# Fitting a helical minibinder to NADH-quinone oxidoreductase

The site on this bacterial NADH-quinone oxidoreductase mixes oily side chains with charged and polar ones, spread over strands and neighbouring helices. That poses a chemical problem: burying oily surface is favorable, but stripping water from a charged group is costly unless something takes the water's place. Here a 67-residue minibinder faces both demands.

Target sequence, which may be one domain of the protein: MPAPETAMMINVDAPKAAETCLKLRESGFSVLTMLTAKCKDDGFEMVYMLDNWETRERVFVFAFLSAHDPKIRSLTPDWEAADWLEREVYDMFGITFEGHPNLKRIITPENFTGHPLRKDFTDTD

Starting binder: MNEKLLKLIKMEGVSIRALLIFIYKESESEEEALEMMEIVKKNVKLSDEDKRIVEDWKEFFKIYFNR

Structure prediction before any mutation:
């Protein structure tokens, strides 16, 4: 566990998020501790938390996705640790991870309609 | 609100991460997020790995809401 001190925060364009994370991995941030999203008024905010356990440093990468057809490059082909994290985000928000080898729901049943953490989700589903 | 969180907790196969993502979505302060995390702790049996995930998210909330 890295120390709970000041973390670096990087905002990137969505098309550059995966390459940014992979470059950070190469520089020593080799632990993918968090990959998640937040529903915003006009889209989604992707959040990646990367840790360097040797130096006890932490970096947050933020990327915004538009509400229309939200999609972003998957880390999974290059970073196996992303697999289940991306599937959770897909299941909850409907964000598509391009290139993910097996992007299927893991939390809700397969016949479940909708994505429960989107702002437009209704309980009738 | 806590009713939606309790509904998610009852969903079969729901992960601790999905619950924490919901808390992140709904909370507007670190205090609110921690309050909701206590509800999860009271209603969900947490494995050792789940407890580590909860601690990582607690640090995230601290940083995120105080930036």
């Amino acid at each position: 566990m890295p120390a709970p001190e000041t973390a670096m925060m990087i905002n990137v364009d969505a098309p550059k998020a995966a390459e940014t994370c992979l470059k950070l991995r190469e520089s020593g941030f080799s632990v993918l501790t968090m990959l998640t999203a937040k529903c915003k008024d006009d889209g989604f905010e992707m959040v990646y938390m990367l840790d360097n356990w040797e130096t006890r440093e932490r970096v947050f990468v933020f990327a915004f996705l538009s509400a229309h057809d939200p999609k972003i490059r998957s880390l999974t082909p290059d970073w196996e640790a992303a697999d289940w994290l991306e599937r959770e985000v897909y299941d909850m928000f409907g964000i598509t991870f391009e290139g993910h080898p097996n992007l299927k729901r893991i939390i809700t049943p397969e016949n479940f309609t909708g994505h429960p953490l989107r702002k437009d989700f209704t309980d009738t589903d | 609100m806590n009713e939606k969180l309790l509904k998610l907790i009852k969903m079969e196969g729901v992960s601790i991460r999905a619950l924490l993502i919901f808390i992140y979505k709904e909370s507007e302060s670190e205090e609110e997020a921690l309050e909701m995390m206590e509800i999860v702790k009271k209603n969900v049996k947490l494995s050792d790995e789940d407890k580590r995930i909860v601690e990582d998210w607690k640090e995230f909330f601290k940083i995120y809401f105080n930036r």

Nothing here is measured experimentally; both the structures and the effects on binding are computed predictions. Each mutant is made from the best design so far, called the baseline, and is compared with it.

## Helix 4 of the binder

Is the R52Q mutant predicted to retain, exceed or fall short of the binding of the starting design? It roughly retains it. The replacement removes a positive charge from helix 4 while keeping a polar side chain. Neither version can be placed reliably on the target, so there are no contacts to interpret, and the starting design remains the baseline.

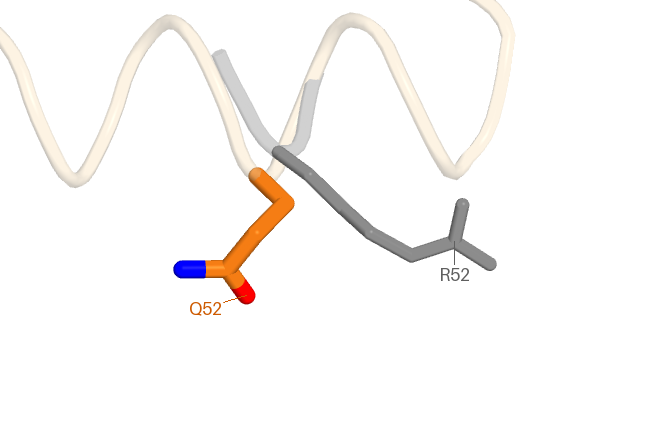
R52Q, with the old side chain gray and the new one orange; target residues are blue in these close-ups, but none is near enough to appear here. The close-ups each come from a single predicted structure, whose polar contacts are dashed; the text follows the consensus of the predictions, so the two can differ.

Would a mutant carrying D56S and F60P lose grip on the target? Yes, its predicted grip loosens. With no dependable placement before or after, contacts cannot say why. Proline lacks the backbone NH that a helix uses for hydrogen bonding and may disturb helix 4, but its effect cannot be separated from the loss of the aspartate.

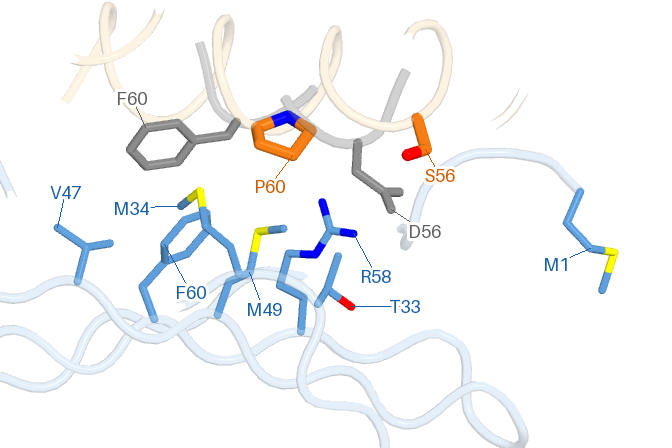
D56S and F60P, shown with target residues including Thr33, Met34, Val47, Arg58 and Phe60.

Does the mutant with D56N and I63M show enhanced affinity over the baseline? No, its predicted affinity is comparable. It does take up a definite position, with binder Asn56 against target Thr33 and binder Met63 against target Met9 and Phe60. Flexible, nonpolar methionine is a reasonable partner for those oily residues, yet plausible contacts bring no clear gain, and neither replacement is kept.

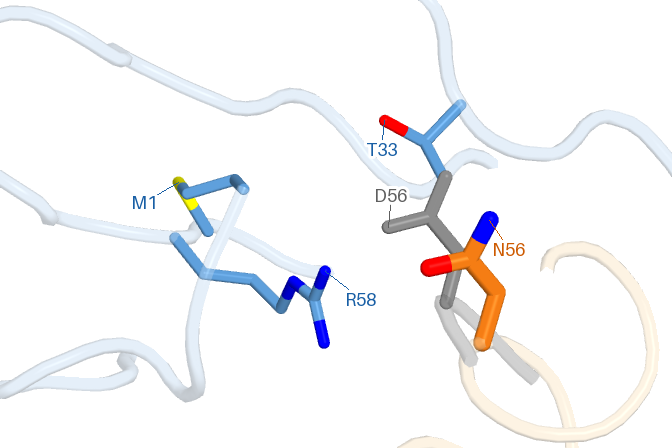
D56N beside target Met1, Thr33 and Arg58.

In which direction, if any, does K58E move binding? The prediction shows no real movement. This replacement reverses a charge on helix 4, and the binder's position is as uncertain afterwards as before, so it reveals little about which charge the target prefers nearby. The baseline stays.

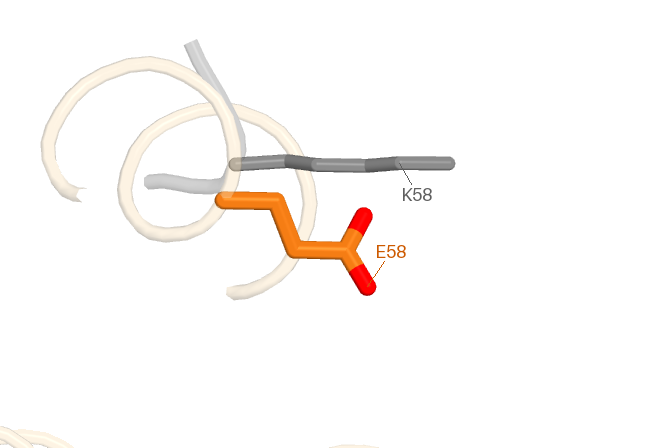
K58E, with no target residue close enough to be drawn.

Is the mutant with W57Y and E59S a stronger binder than the baseline, or a weaker one? Neither: it is predicted to bind about equally. Helix 4 gets a smaller aromatic ring and loses a negative charge. No trustworthy arrangement on the target emerges to show what either residue touches, and both replacements are set aside.

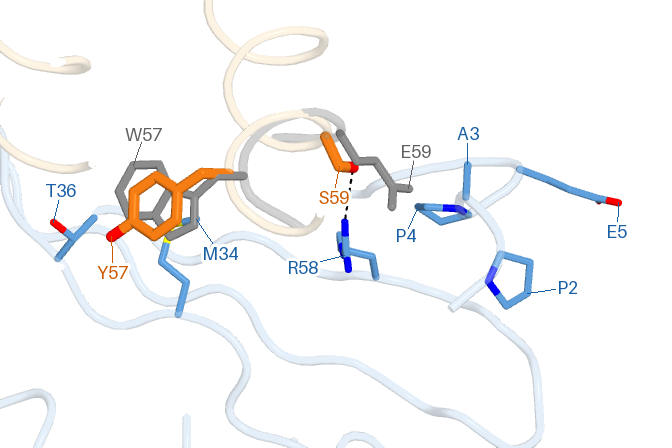
W57Y and E59S, with target residues including Pro4, Met34, Thr36 and Arg58.

## Helices 2 and 4 against the target's strands

Does the Y24F mutant retain, exceed or fall short of the baseline's binding? It is predicted to exceed it, and becomes the new baseline. With tyrosine at this helix 2 position, the binder had no well-defined seat. Now its Phe24 rests against target Ala37 and Lys38 and makes a backbone hydrogen bond to that lysine.

The only chemical difference is a lost hydroxyl group. A reasonable inference is that the plain ring can settle against the strand without having to accommodate or bury a polar tip.

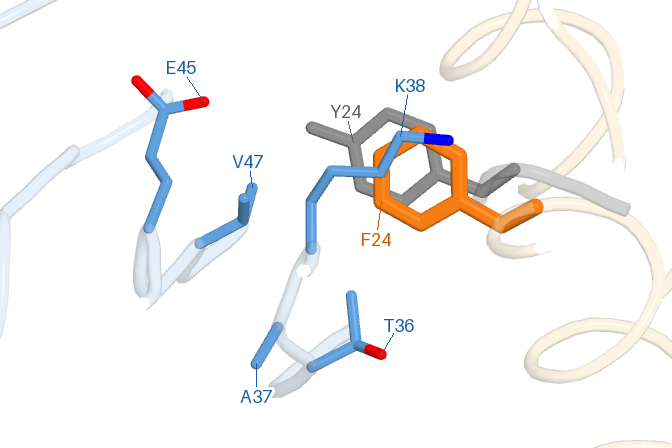
Y24F among target Thr36, Ala37, Lys38, Glu45 and Val47.

Would the mutant with K7E and F60L lose grip on the target? No, its modelled grip tightens greatly, and both replacements are carried forward. Binder position 7, in helix 1, has no lasting target contact in either form. In helix 4, Leu60 meets the same target residues as the phenylalanine it replaces: Met34, Val47 and Phe60.

The contacts change elsewhere. Binder Glu59, Ile63 and Phe65 gain packing against target Phe60, Phe62 and Lys38, respectively, while binder Ala18 leaves target Ile107 and binder Tyr64 loses a hydrogen bond to target Lys40. The smaller leucine may let helix 4 lie more snugly on the strands, although a contribution from K7E cannot be excluded.

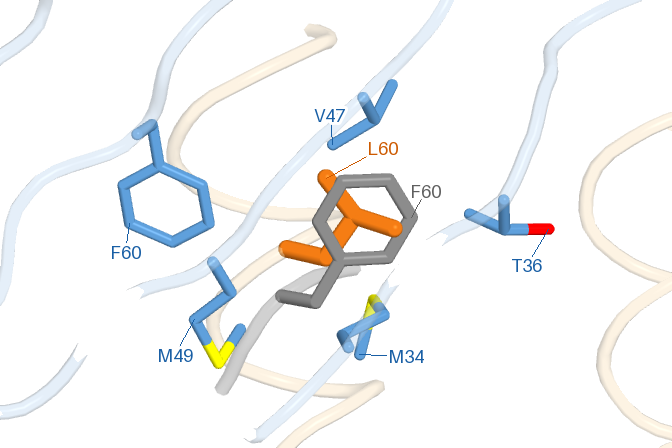
F60L facing target Met34, Thr36, Val47, Met49 and Phe60.

Does the mutant with F24E and L60Y show enhanced affinity? No, its computed affinity is sharply diminished, and the baseline stands. In the baseline, binder Phe24 covers target Thr36, Ala37, Lys38 and Val47; Glu24 keeps only the packing and backbone hydrogen bond with Lys38. Binder Tyr60 keeps the leucine's partners and adds target Thr36.

Nearby, binder Lys25 and Ser27 lose their backbone hydrogen bonds to target Lys38, and binder Asp56 leaves target Met49, though binder Glu59 gains packing on target Arg58. A charge probably suits the ring's former site poorly, and tyrosine may crowd the leucine's, but the blame cannot be divided.

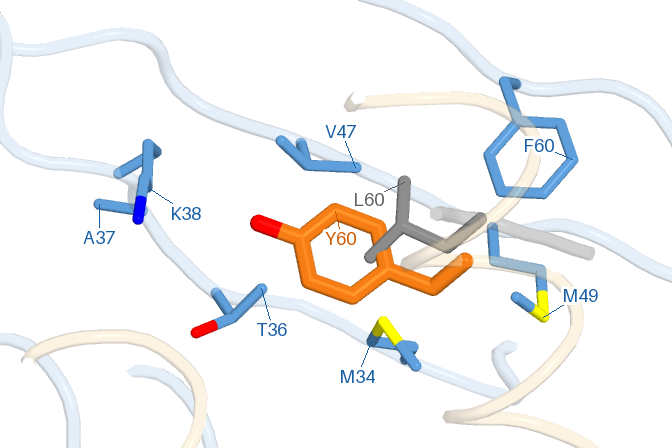
L60Y, with target residues including Met34, Thr36, Val47 and Phe60.

## Helix 4 and the C-terminal tail

Which way, if at all, does binding move with M11R, E59H and I63V together? Upward: predicted binding improves, and all three enter the baseline. Binder position 11 lies in a loop and makes no consistent contact before or after. At binder position 59, histidine exchanges the glutamate's salt bridge to target Arg58 for a hydrogen bond and still leans on target Phe60. Binder Val63 keeps the isoleucine's contacts with target Phe60 and Phe62 but no longer reaches Met9.

The arginine thus keeps a polar partner and the rings an oily one. These contacts do not readily explain the gain, and no single replacement can claim it.

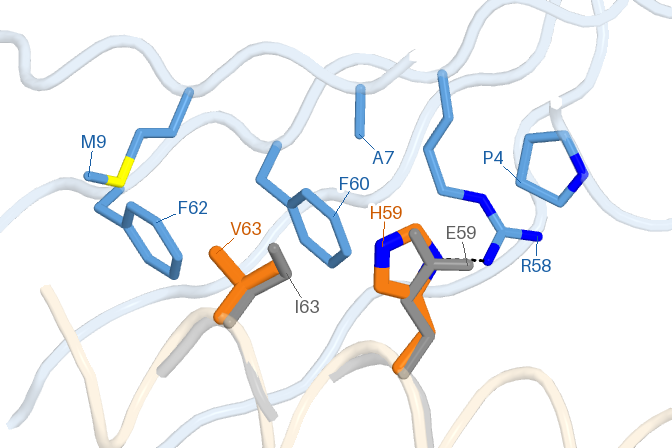
E59H and I63V, with target residues including Met9, Arg58, Phe60 and Phe62.

Would the R67V mutant lose grip on the target? Yes, its grip is expected to loosen. Arg67, the binder's last residue, lies against target Met9 and Phe62, hydrogen bonds to Asn11 and forms a salt bridge with Glu45. Valine keeps only the Met9 contact. Arginine seems to suit this mixed patch because its long stem covers oily surface while its charged tip reaches polar partners, and it stays.

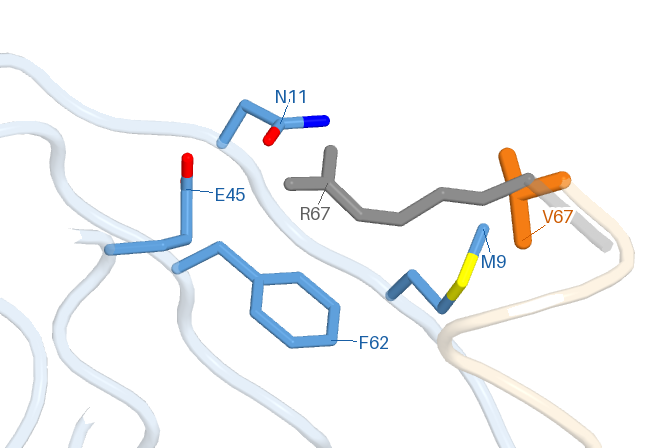
R67V near target Met9, Asn11, Glu45 and Phe62.

Does the mutant with D56P and L60V retain, exceed or fall short of the baseline's binding? It falls far short in the prediction and is dropped. Binder Asp56 touches target Thr33 and Met49 and forms a salt bridge with Arg58. Proline keeps that packing and adds target Met34, but gives up the charge pair. Binder Val60 reaches only target Met34, where leucine also reached Val47 and Phe60.

The binder shifts, bringing its Lys25 against target Leu117. A strained helix, the missing salt bridge and an underfilled oily patch could each contribute.

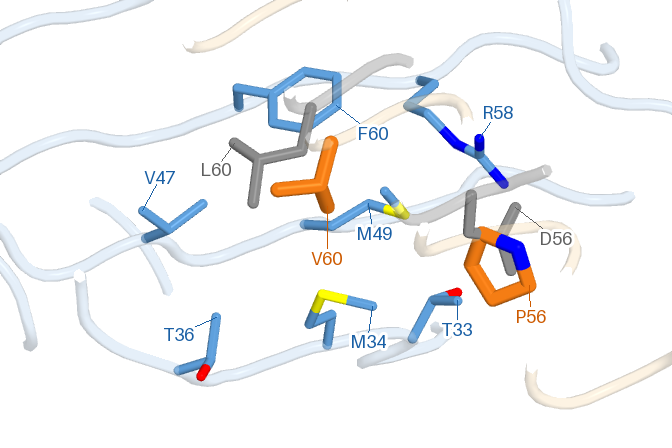
D56P and L60V, with target residues including Thr33, Met34, Val47, Arg58 and Phe60.

## Helices 1 and 2

Would the K4R mutant lose grip on the target? No, its predicted grip stays about the same. Both side chains are long and positive, and neither holds a stable target contact from this position in helix 1. That fits a neutral result, even though the binder's modelled position shifts. The baseline keeps Lys4.

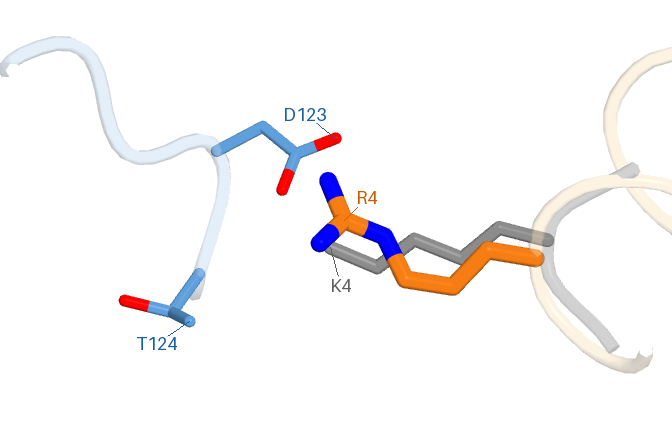
K4R, with target Asp123 and Thr124.

Does the A18S mutant show enhanced affinity over the baseline? No, the computed affinity is comparable. Binder Ala18, in helix 2, only grazes target Met92, and serine instead brushes target Ile107. The binder shifts and its Ile21 loses contact with target Met92. The added hydroxyl finds no hydrogen-bond partner on the target, so it appears to offer little at this margin, and alanine stays.

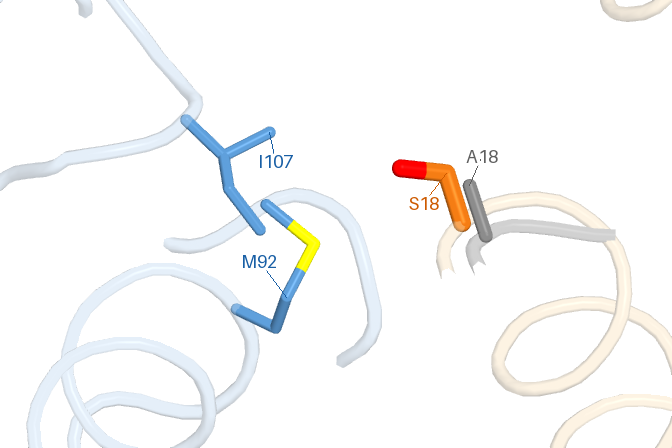
A18S, with target Met92 and Ile107.

## The contact face of helix 4

In which direction, if any, do K4R and W57Y together move binding? Downward: predicted binding deteriorates, and neither is kept. Binder position 4 still has no persistent contact. Binder Trp57 spans target Met34 and Thr36, whereas tyrosine touches only Met34; elsewhere, binder Lys25 gains a contact with target Cys39. Since K4R alone makes little difference, suspicion falls on the smaller ring.

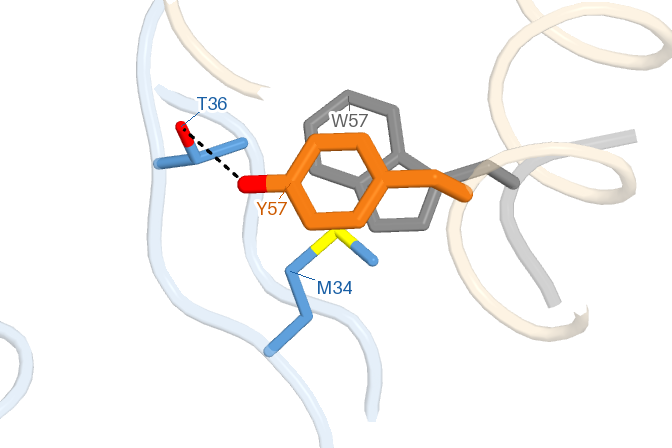
W57Y beside target Met34 and Thr36.

Is the mutant with W57Y alone a stronger binder than the baseline, or a weaker one? A weaker one, by prediction, so Trp57 stays. The contact with target Thr36 again disappears, leaving Met34, and the binder shifts. This isolates the replacement and suggests that tryptophan's broad double ring covers surface that tyrosine misses.

The same replacement makes little difference when paired with E59S in the starting design. Perhaps its cost appears only once the binder has a settled interface to lose.

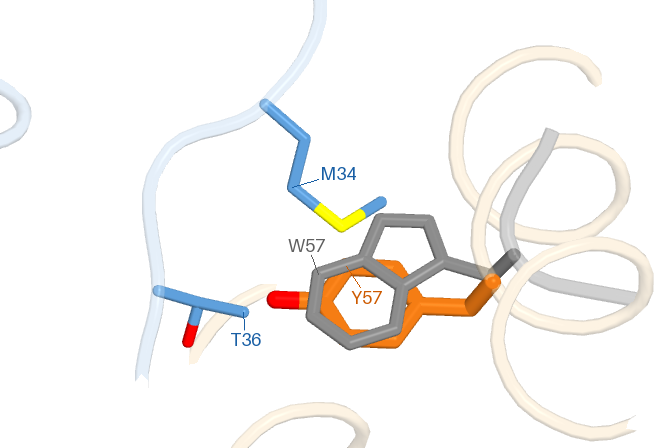
W57Y as a single replacement, with target Met34 and Thr36.

Does the V63A mutant retain, exceed or fall short of the baseline's binding? It is predicted to fall short. Binder Val63 touches both Phe60 and Phe62 of the target, while alanine reaches only Phe60. A new contact between binder His59 and target Pro4 does not make up the difference. Valine's branches probably supply the bulk needed to bridge the rings, and it is retained.

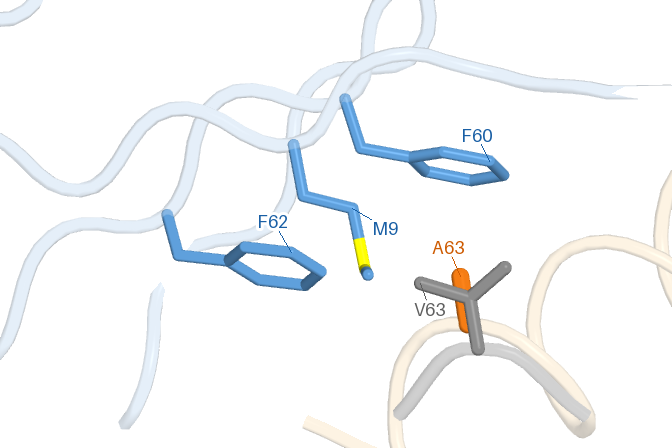
V63A facing target Met9, Phe60 and Phe62.

Would the Y64H mutant lose grip on the target? Yes, its modelled grip loosens, and the baseline is unchanged. Binder Tyr64 lies against target Lys38, Glu45 and Phe62. Histidine keeps the Lys38 contact and hydrogen bonds to Glu45, but loses Phe62. A new hydrogen bond must compete with water, and here it seems to be worth less than the larger ring's packing.

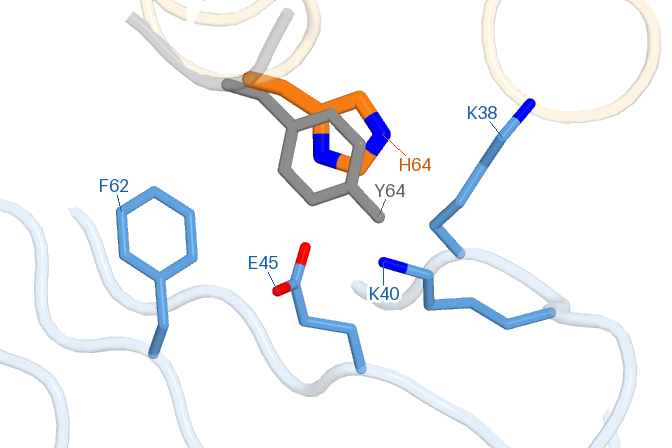
Y64H among target Lys38, Lys40, Glu45 and Phe62.

Does the mutant with Y64W and R67T show enhanced affinity? No, its predicted affinity is diminished, and it is set aside. Binder Trp64 keeps the tyrosine's contacts with target Lys38, Glu45 and Phe62. Binder Thr67 merely skims target Met9, losing the arginine's links to Asn11, Glu45 and Phe62, and the binder shifts. The echo of R67V points toward the missing arginine, but tryptophan's own effect remains unresolved.

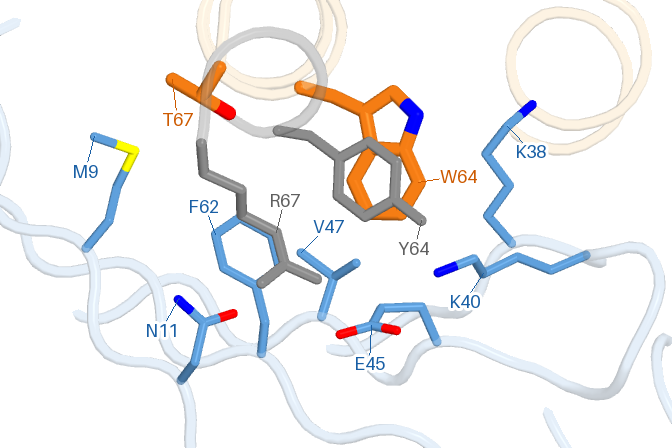
Y64W and R67T, with target residues including Met9, Asn11, Lys38, Glu45 and Phe62.

Which way, if at all, does binding move with H59D and V63G? Steeply downward in the prediction, so neither is kept. Binder Asp59 packs against target Arg58 and forms a salt bridge in place of the histidine's hydrogen bond, but loses target Phe60. Where valine sat against target Phe60 and Phe62, binder Gly63 makes only glancing contact with them and with Met9.

The binder shifts: its Asp56, Leu60 and Arg67 lose target Met49, Phe60 and Met9, respectively, while its Tyr64 gains Val47. Glycine may both leave a gap and loosen the helix, in keeping with V63A, though the aspartate may share responsibility.

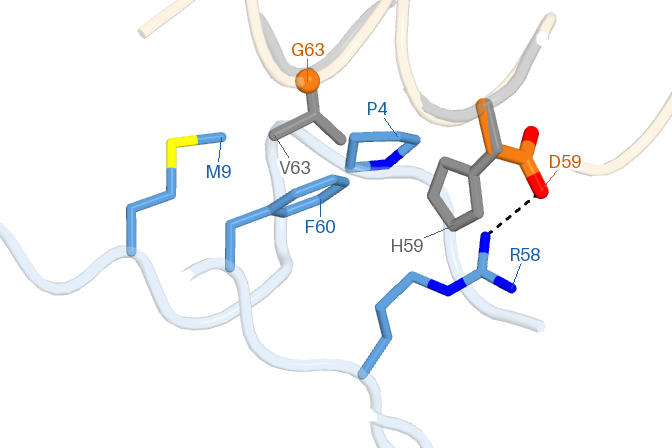
H59D and V63G, with the old binder laid onto the new pose, near target Pro4, Met9, Arg58 and Phe60.

## The whole interface

The best design overall is the baseline reached with M11R, E59H and I63V, which also carries Y24F, K7E and F60L. It is predicted to bind far better than the starting design, and its interface is modelled with confidence.

Final binder: MNEKLLELIKREGVSIRALLIFIFKESESEEEALEMMEIVKKNVKLSDEDKRIVEDWKHLFKVYFNR

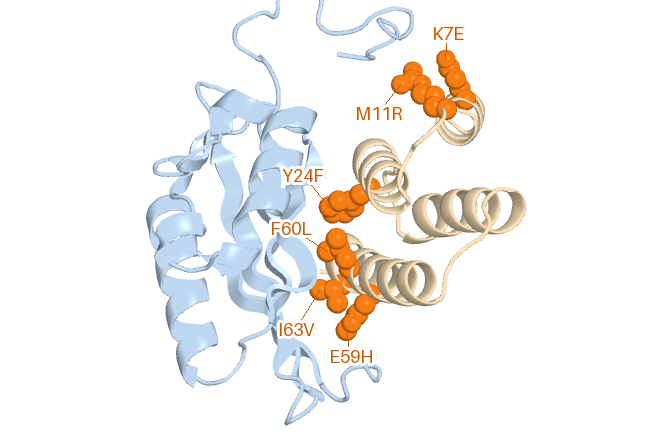
The whole final complex, with the target pale blue, the binder pale orange and the side chains that differ from the start as orange spheres.

On binder helix 2, the predictions favor phenylalanine at position 24, laid over target Thr36, Ala37, Lys38 and Val47. Binder residues 24, 25 and 27 make backbone hydrogen bonds to target Lys38. Binder Arg17 pairs with target Glu88, and binder Ile21 meets target Glu88, Met92 and Phe93, although no mutant tests replacing either.

Along helix 4, they favor side chains sized to the strands beneath: broad tryptophan at 57 over target Met34 and Thr36, valine at 63 across target Phe60 and Phe62, and tyrosine at 64 against target Lys38, Glu45 and Phe62. Leucine appears to fit binder position 60, though it is only ever changed alongside another residue. Polar partners complete the modelled interface, with binder Asp56 and His59 engaging target Arg58, and binder Arg67 reaching target Asn11 and Glu45.

The predictions disfavor a polar group at binder position 24 and smaller side chains than these at 57, 63, 64 or 67. Mutants that put proline or glycine in helix 4 also fare poorly, always in combination with another replacement. Above all, the predictions favor keeping the target's oily strand surface covered, with hydrogen bonds and salt bridges added where they cost none of that packing.